# Side-chain chemistry in a minibinder for cyclic pyranopterin monophosphate synthase

How can a small protein cover a greasy patch that is ringed by charges? That is the problem posed by this site on bacterial cyclic pyranopterin monophosphate synthase, where exposed nonpolar side chains on a helix lie among basic residues, a polar strand and loops. Burying nonpolar surface is generally favorable, but taking water away from a polar group is costly unless it finds a new partner.

The target sequence is: MEELTHFNEQGRARMVDVSAKERTQRVARAGGRVLMSPATLELVRTGGIKKGDVLAVAQVAGIMAAKRCWELIPMCHPIQLTGVDVSFSLEEDGIALEASCRCCGETGVEMEAMTAASVAALTIYDMCKAVQRDMVVTDVRLLEKDGGKSGHFVRPEGEGEHGKHAE

The starting binder, 87 residues long, is: SKLFEEIVDVFADVFGIERSKVKKVLDNYLKGFLDFLVEHADEQRQKDFMEAVIDILLQKNGLSDEENFGKTREGMEKAVRLLRAAR

Modelled complex:
Amino acid sequence: MEELTHFNEQGRARMVDVSAKERTQRVARAGGRVLMSPATLELVRTGGIKKGDVLAVAQVAGIMAAKRCWELIPMCHPIQLTGVDVSFSLEEDGIALEASCRCCGETGVEMEAMTAASVAALTIYDMCKAVQRDMVVTDVRLLEKDGGKSGHFVRPEGEGEHGKHAE
Amino acid sequence: SKLFEEIVDVFADVFGIERSKVKKVLDNYLKGFLDFLVEHADEQRQKDFMEAVIDILLQKNGLSDEENFGKTREGMEKAVRLLRAAR
Repeated sequence: MEELTHFNEQGRARMVDVSAKERTQRVARAGGRVLMSPATLELVRTGGIKKGDVLAVAQVAGIMAAKRCWELIPMCHPIQLTGVDVSFSLEEDGIALEASCRCCGETGVEMEAMTAASVAALTIYDMCKAVQRDMVVTDVRLLEKDGGKSGHFVRPEGEGEHGKHAE
Repeated sequence: SKLFEEIVDVFADVFGIERSKVKKVLDNYLKGFLDFLVEHADEQRQKDFMEAVIDILLQKNGLSDEENFGKTREGMEKAVRLLRAAR
């Protein structure tokens, strides 16, 4: 079995065989946001959430999620990540976050970064839900990827304007 | 707790990081979850959690995972042994 698509001869999905691809340094960054009231945000900033340090727990959760992405996303390969980072910025209307993933391997790590951002955002929601029930997880998107044959991708500026004022 | 301090000692030794710096990180990322990890998490969840905490520890101390990959496994395994012994 040499070069195969995502589908077998019967048109059903299957994992791509990547054994022949060049191993390269691969990086990806993904973003996300959790929209919340100023009151909830102040509790996060000051450590007032009883369950614990919201951002610390979300960072751990995002890192765990990146490493388990292949267990959740059926078409993803198992990947040995060489680096995972999750970082946060407190904004006026919520919390912005970024997840970055690195590996040396045959496939990119954009789904690992996207999964980390998603789970970190859900963890922020879970930690704060007793205080506010109508938070919105939004803007989960790929920001950057590099290291594969498809070249360097950087999300154009302005695509992160959702949930902000018009420019 | 004695378990928390033992894990701080393990990570300080394995990674060569000053004990006070290890404790500062683990106060934030581990201490509040130790009872859950001991009482309710299976071994794989304990491993995954400890690896994530170690990644954070290395990042905050300017160390790369690539340069410490064997130490990460060693530190995780030693910490999980302590969690399992405490159950």

All structures and outcomes here are predictions from a structural model, plausible but not confirmed by measurement. Each step makes one edit to the parent, meaning the best design so far.

## Step 1: I56T

With I56T, in binder helix 3, predicted affinity falls sharply. The parent's Ile56 rests against target Gln59, Val60 and Ile63, whereas the variant cannot be placed reliably. Threonine is probably too small and polar for this surface, and the edit is dropped.

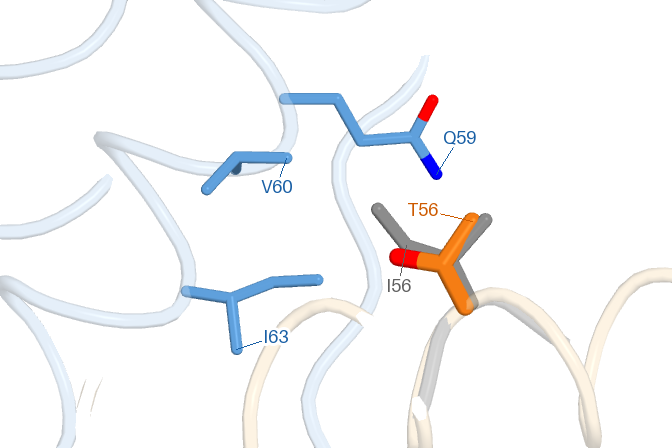
I56T laid onto the parent's pose, with the old side chain in gray, the new one in orange, and target Gln59, Val60 and Ile63 in blue. These views use one predicted model apiece and draw its polar contacts as dashes; a bond that most other predictions lack is treated as absent in the text.

## Step 2: Q59N

Q59N shortens an amide side chain in helix 3 and leaves predicted affinity about level. The binder's Gln59 lies against target Asp85, while asparagine keeps no consistent contact. That interaction seems to contribute little, and the parent stays.

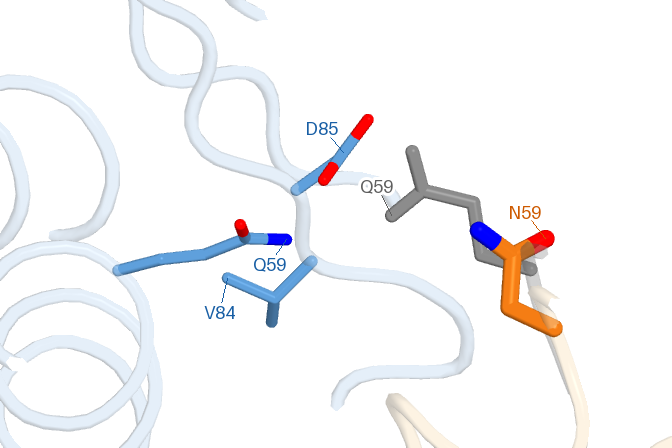
Q59N in the binder, with target Gln59, Val84 and Asp85.

## Step 3: E51Q

E51Q, also in helix 3, underperforms in silico. Binder Glu51 forms a salt bridge with target Lys67, and with glutamine the binding arrangement becomes uncertain. The two side chains are similar in shape, so the missing charge is the likely cause.

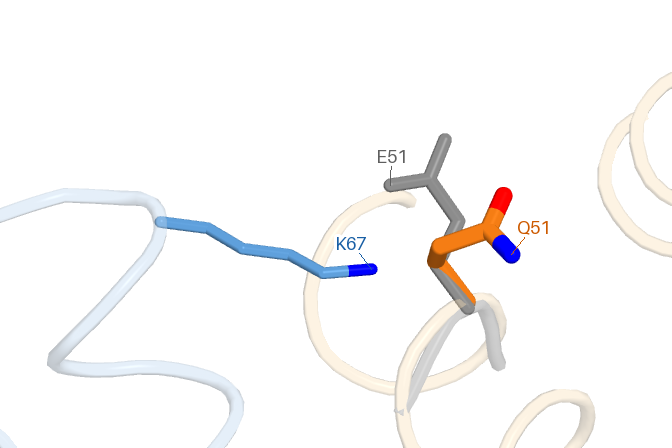
E51Q beside target Lys67.

## Step 4: I56N

The I56N variant is expected to be a much weaker binder. Isoleucine's fit against target Gln59, Val60 and Ile63 gives way to a complex the model cannot settle. An amide is presumably a poor partner for those hydrocarbon surfaces.

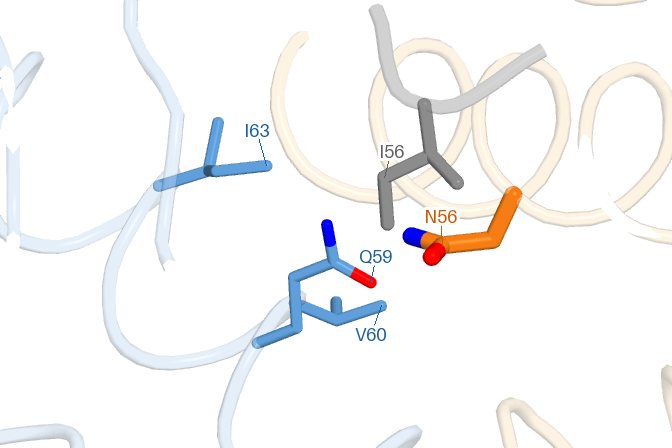
I56N with target Gln59, Val60 and Ile63.

## Step 5: D55Q

D55Q neutralizes another helix 3 acid and roughly ties with the parent in the prediction. The salt bridge from binder Asp55 to target Lys67 disappears, but Gln55 leans on target Ile63, and both it and binder Gln59 gain hydrogen bonds to the backbone of target Val84. These gains may offset the loss. Asp55 is retained.

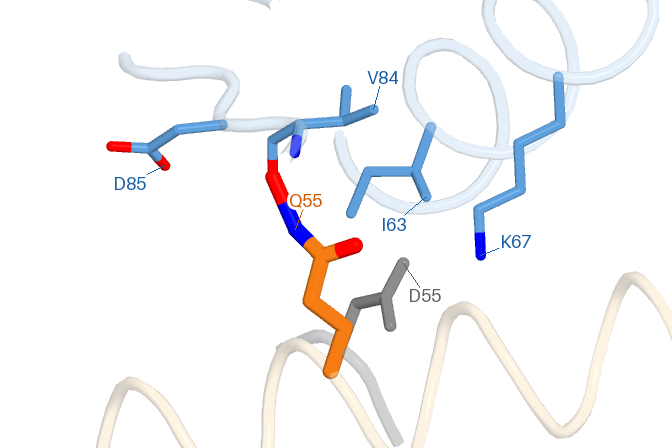
D55Q with target Ile63, Lys67, Val84 and Asp85.

## Step 6: A52V

With A52V in helix 3, the design is predicted to bind more weakly. Binder Ala52 sits against target Ile63, and the valine variant has no dependable placement. There may be too little room here for a branched side chain.

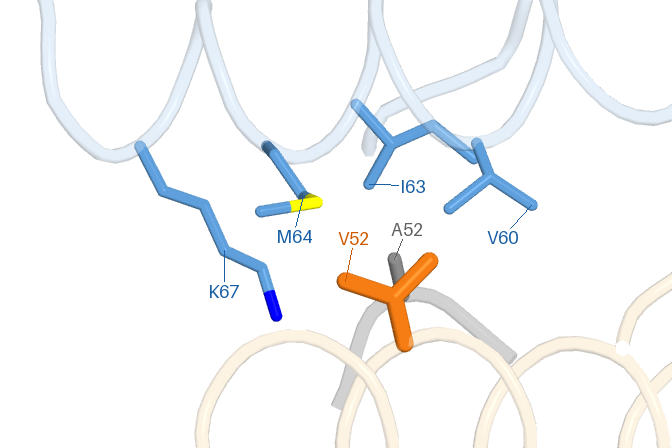
A52V among target Val60, Ile63, Met64 and Lys67.

## Step 7: N28R

With N28R, in helix 2, predicted affinity rises sharply. Binder Asn28 only grazes target Ala56; arginine lies against both Ala56 and Asp53, forming a salt bridge with the latter. Its length and positive charge appear to suit this acidic loop residue. The variant becomes the parent.

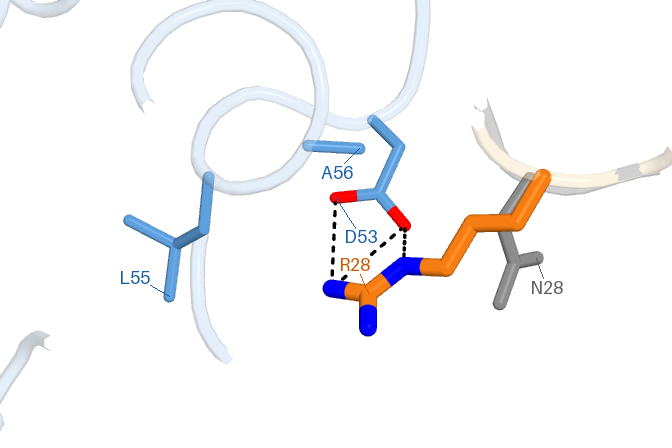
N28R with target Asp53, Leu55 and Ala56.

## Step 8: F49N

F49N, in helix 3, comes out far behind in the prediction. The parent's Phe49 covers target Val60 and Met64, but with asparagine no clear binding mode emerges. A small polar group probably cannot replace the ring's broad nonpolar face.

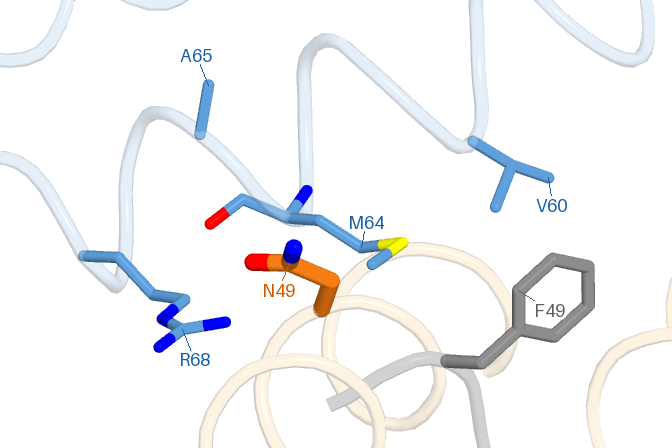
F49N laid onto the parent's pose, with target Val60, Met64, Ala65 and Arg68.

## Step 9: E66D

Predicted affinity hardly moves with the loop edit E66D. Binder Glu66 rests on target Thr82, which the shorter aspartate scarcely reaches. Loosening this contact seems to cost little, and the parent is unchanged.

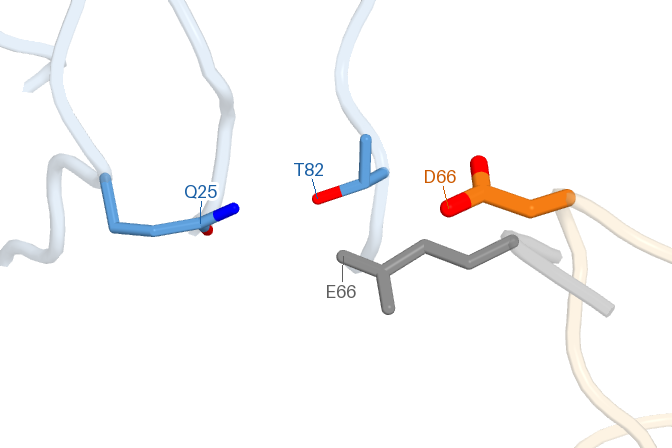
E66D near target Gln25 and Thr82.

## Step 10: D65V

D65V, in the same loop, is predicted to bind much more tightly. Binder Asp65 merely brushes target Thr82, whereas valine settles against it, and Phe69 in binder helix 4 now meets target Gln80 and Thr82. Meanwhile, binder Ile56 loses contact with target Val60, and binder Gln59 with target Asp85.

Valine is easier to bury than a carboxylate, which may let this region sit closer to the target's strand. The edit is carried forward with N28R.

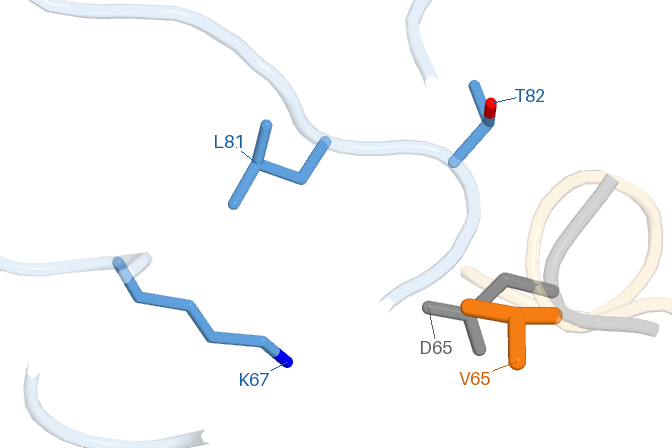
D65V with target Lys67, Leu81 and Thr82.

## Step 11: E51W

E51W underperforms by a wide margin in silico. Binder Glu51 lies along target Lys67 and pairs with its charge, while tryptophan makes only glancing contact. Aromatic bulk appears to be no substitute for the salt bridge.

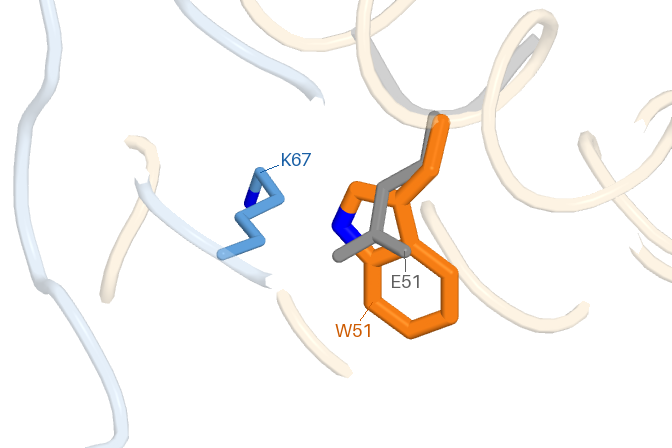
E51W beside target Lys67.

## Step 12: F49Y

The F49Y variant is expected to bind about as well as the parent. Tyrosine still covers target Val60 and Met64; elsewhere, binder Tyr29 gains contact with target Val60 and binder Phe33 loses target Val57. Together with F49N, this suggests that the ring matters and a hydroxyl is tolerated. Phe49 stays.

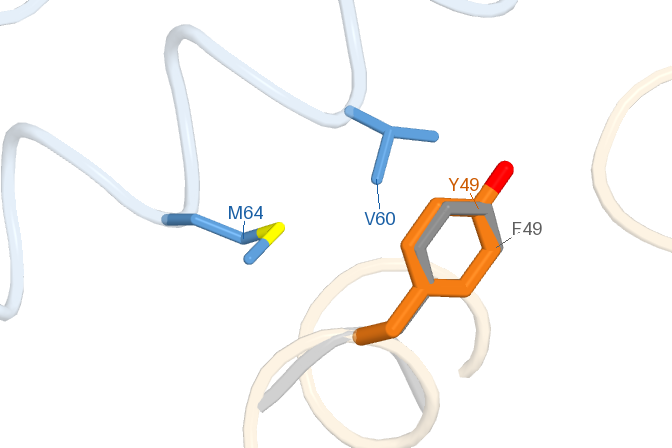
F49Y with target Val60 and Met64.

## Step 13: E66Q

E66Q makes little difference in the prediction and is not kept. Glutamine rests on target Thr82 as glutamate does, so this loop position apparently needs no negative charge.

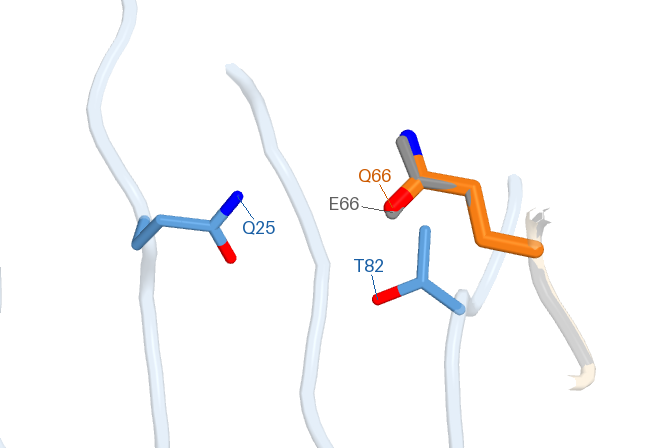
E66Q near target Gln25 and Thr82.

## Step 14: I56T

On the parent carrying N28R+D65V, I56T is predicted to bind far more weakly. Binder Ile56 fits against target Gln59 and Ile63, and threonine exchanges that packing for a hydrogen bond to the same glutamine. Binder Tyr29 also gains contact with target Val60. Neither gain seems to repay the lost nonpolar burial.

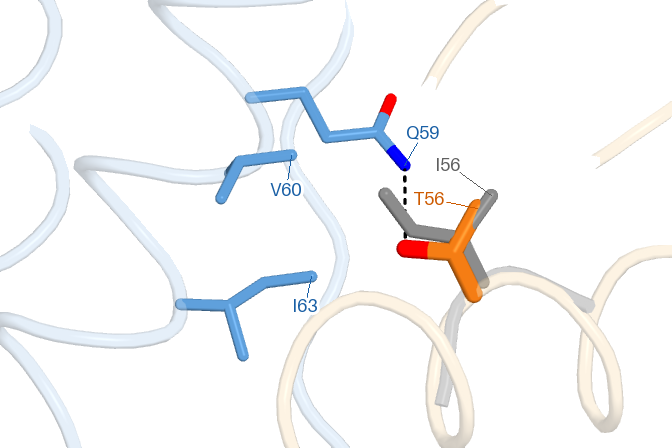
I56T with target Gln59, Val60 and Ile63.

## Step 15: F33Q

F33Q, in helix 2, comes out ahead in the prediction. Both side chains contact target Val57, and binder Tyr29 picks up target Val60. That gain also accompanies F49Y without benefit, so the contacts do not fully explain the result. Glutamine may be better suited to the charged target loop nearby. The edit joins the parent.

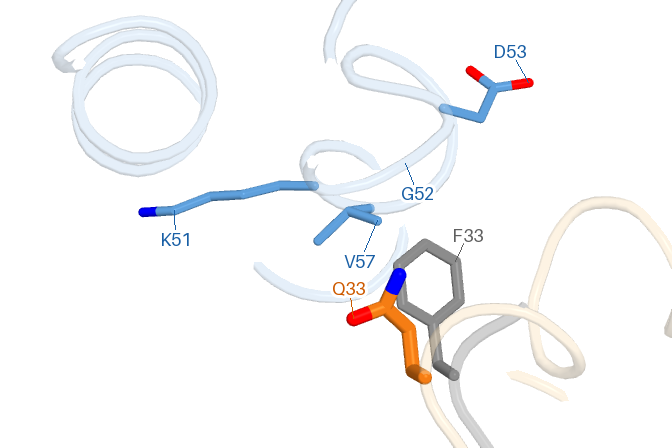
F33Q with target Lys51, Gly52, Asp53 and Val57.

## Step 16: I56N

When I56N is made on this parent, predicted affinity falls steeply. Isoleucine presses against target Gln59 and Ile63, while asparagine only skims them and Val60. As with threonine, a smaller polar side chain probably leaves the patch poorly covered.

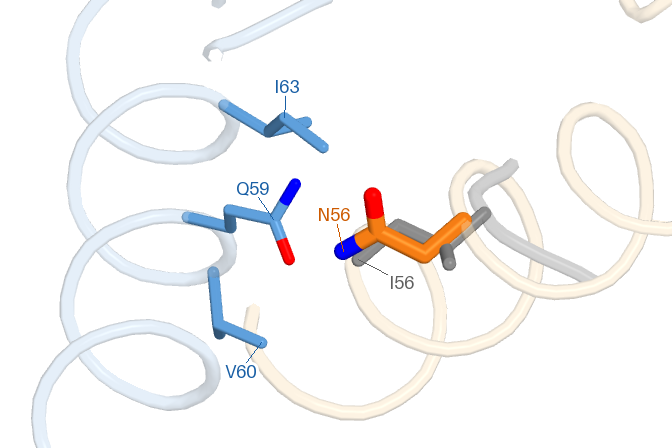
I56N beside target Gln59, Val60 and Ile63.

## Step 17: E51R

The charge reversal E51R is expected to give a weaker binder. Glutamate's packing and salt bridge with target Lys67 are lost, and arginine has little contact with the like-charged lysine. Glutamine, tryptophan and arginine all lack a negative charge, the simplest inference for why each falls behind.

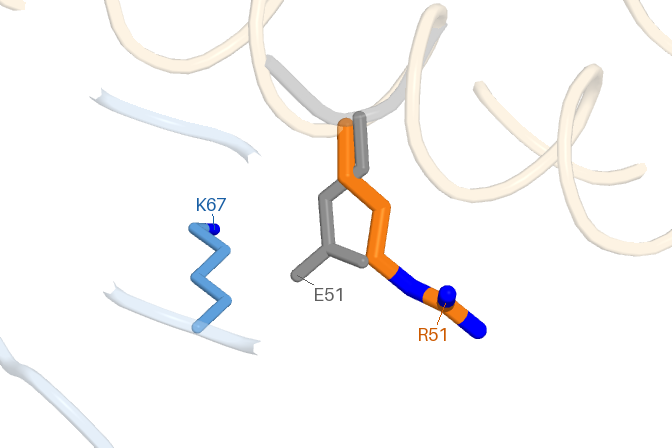
E51R beside target Lys67.

## Step 18: E66H

E66H performs on a par with the parent in silico. Histidine keeps glutamate's contact with target Thr82, although binder Phe69 loses its own. Position 66 seems tolerant of varied polar side chains, and the parent stands.

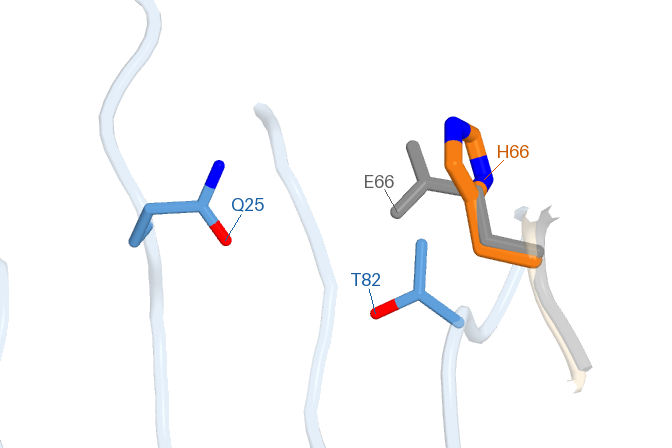
E66H near target Gln25 and Thr82.

## The final design

The best design in the series is N28R+F33Q+D65V. Its interface is modelled with confidence, and its predicted affinity is far above that of the start.

Its sequence is: SKLFEEIVDVFADVFGIERSKVKKVLDRYLKGQLDFLVEHADEQRQKDFMEAVIDILLQKNGLSVEENFGKTREGMEKAVRLLRAAR

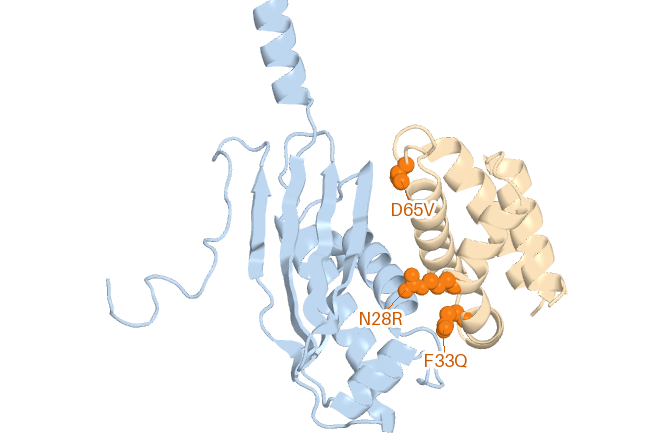
The whole final complex, with the target in pale blue, the binder in pale orange and the side chains of N28R+F33Q+D65V as orange spheres.

## What this target wants from a binder

At the center, the predictions favor nonpolar side chains fitted to the target helix around Val60, Ile63 and Met64: isoleucine at binder position 56, phenylalanine or tyrosine at 49, and a small alanine at 52. Binder Tyr29 also lies on this helix and hydrogen-bonds to target Gln59, though no edit tests it.

Around that center, they favor complementary charges, with binder Arg28 facing target Asp53 and binder Glu51 facing target Lys67. Binder Asp55 can trade its salt bridge for other contacts, and the pairing of binder Asp48 with target Arg68 is untested. Valine is preferred to aspartate at binder position 65, against target Thr82, and glutamine to phenylalanine at 33, beside target Val57. Binder positions 59 and 66 tolerate the polar replacements tried.

The edits to avoid, according to the predictions, are those that put a small polar side chain at binder position 49 or 56, add branched bulk at 52, or remove the negative charge at 51.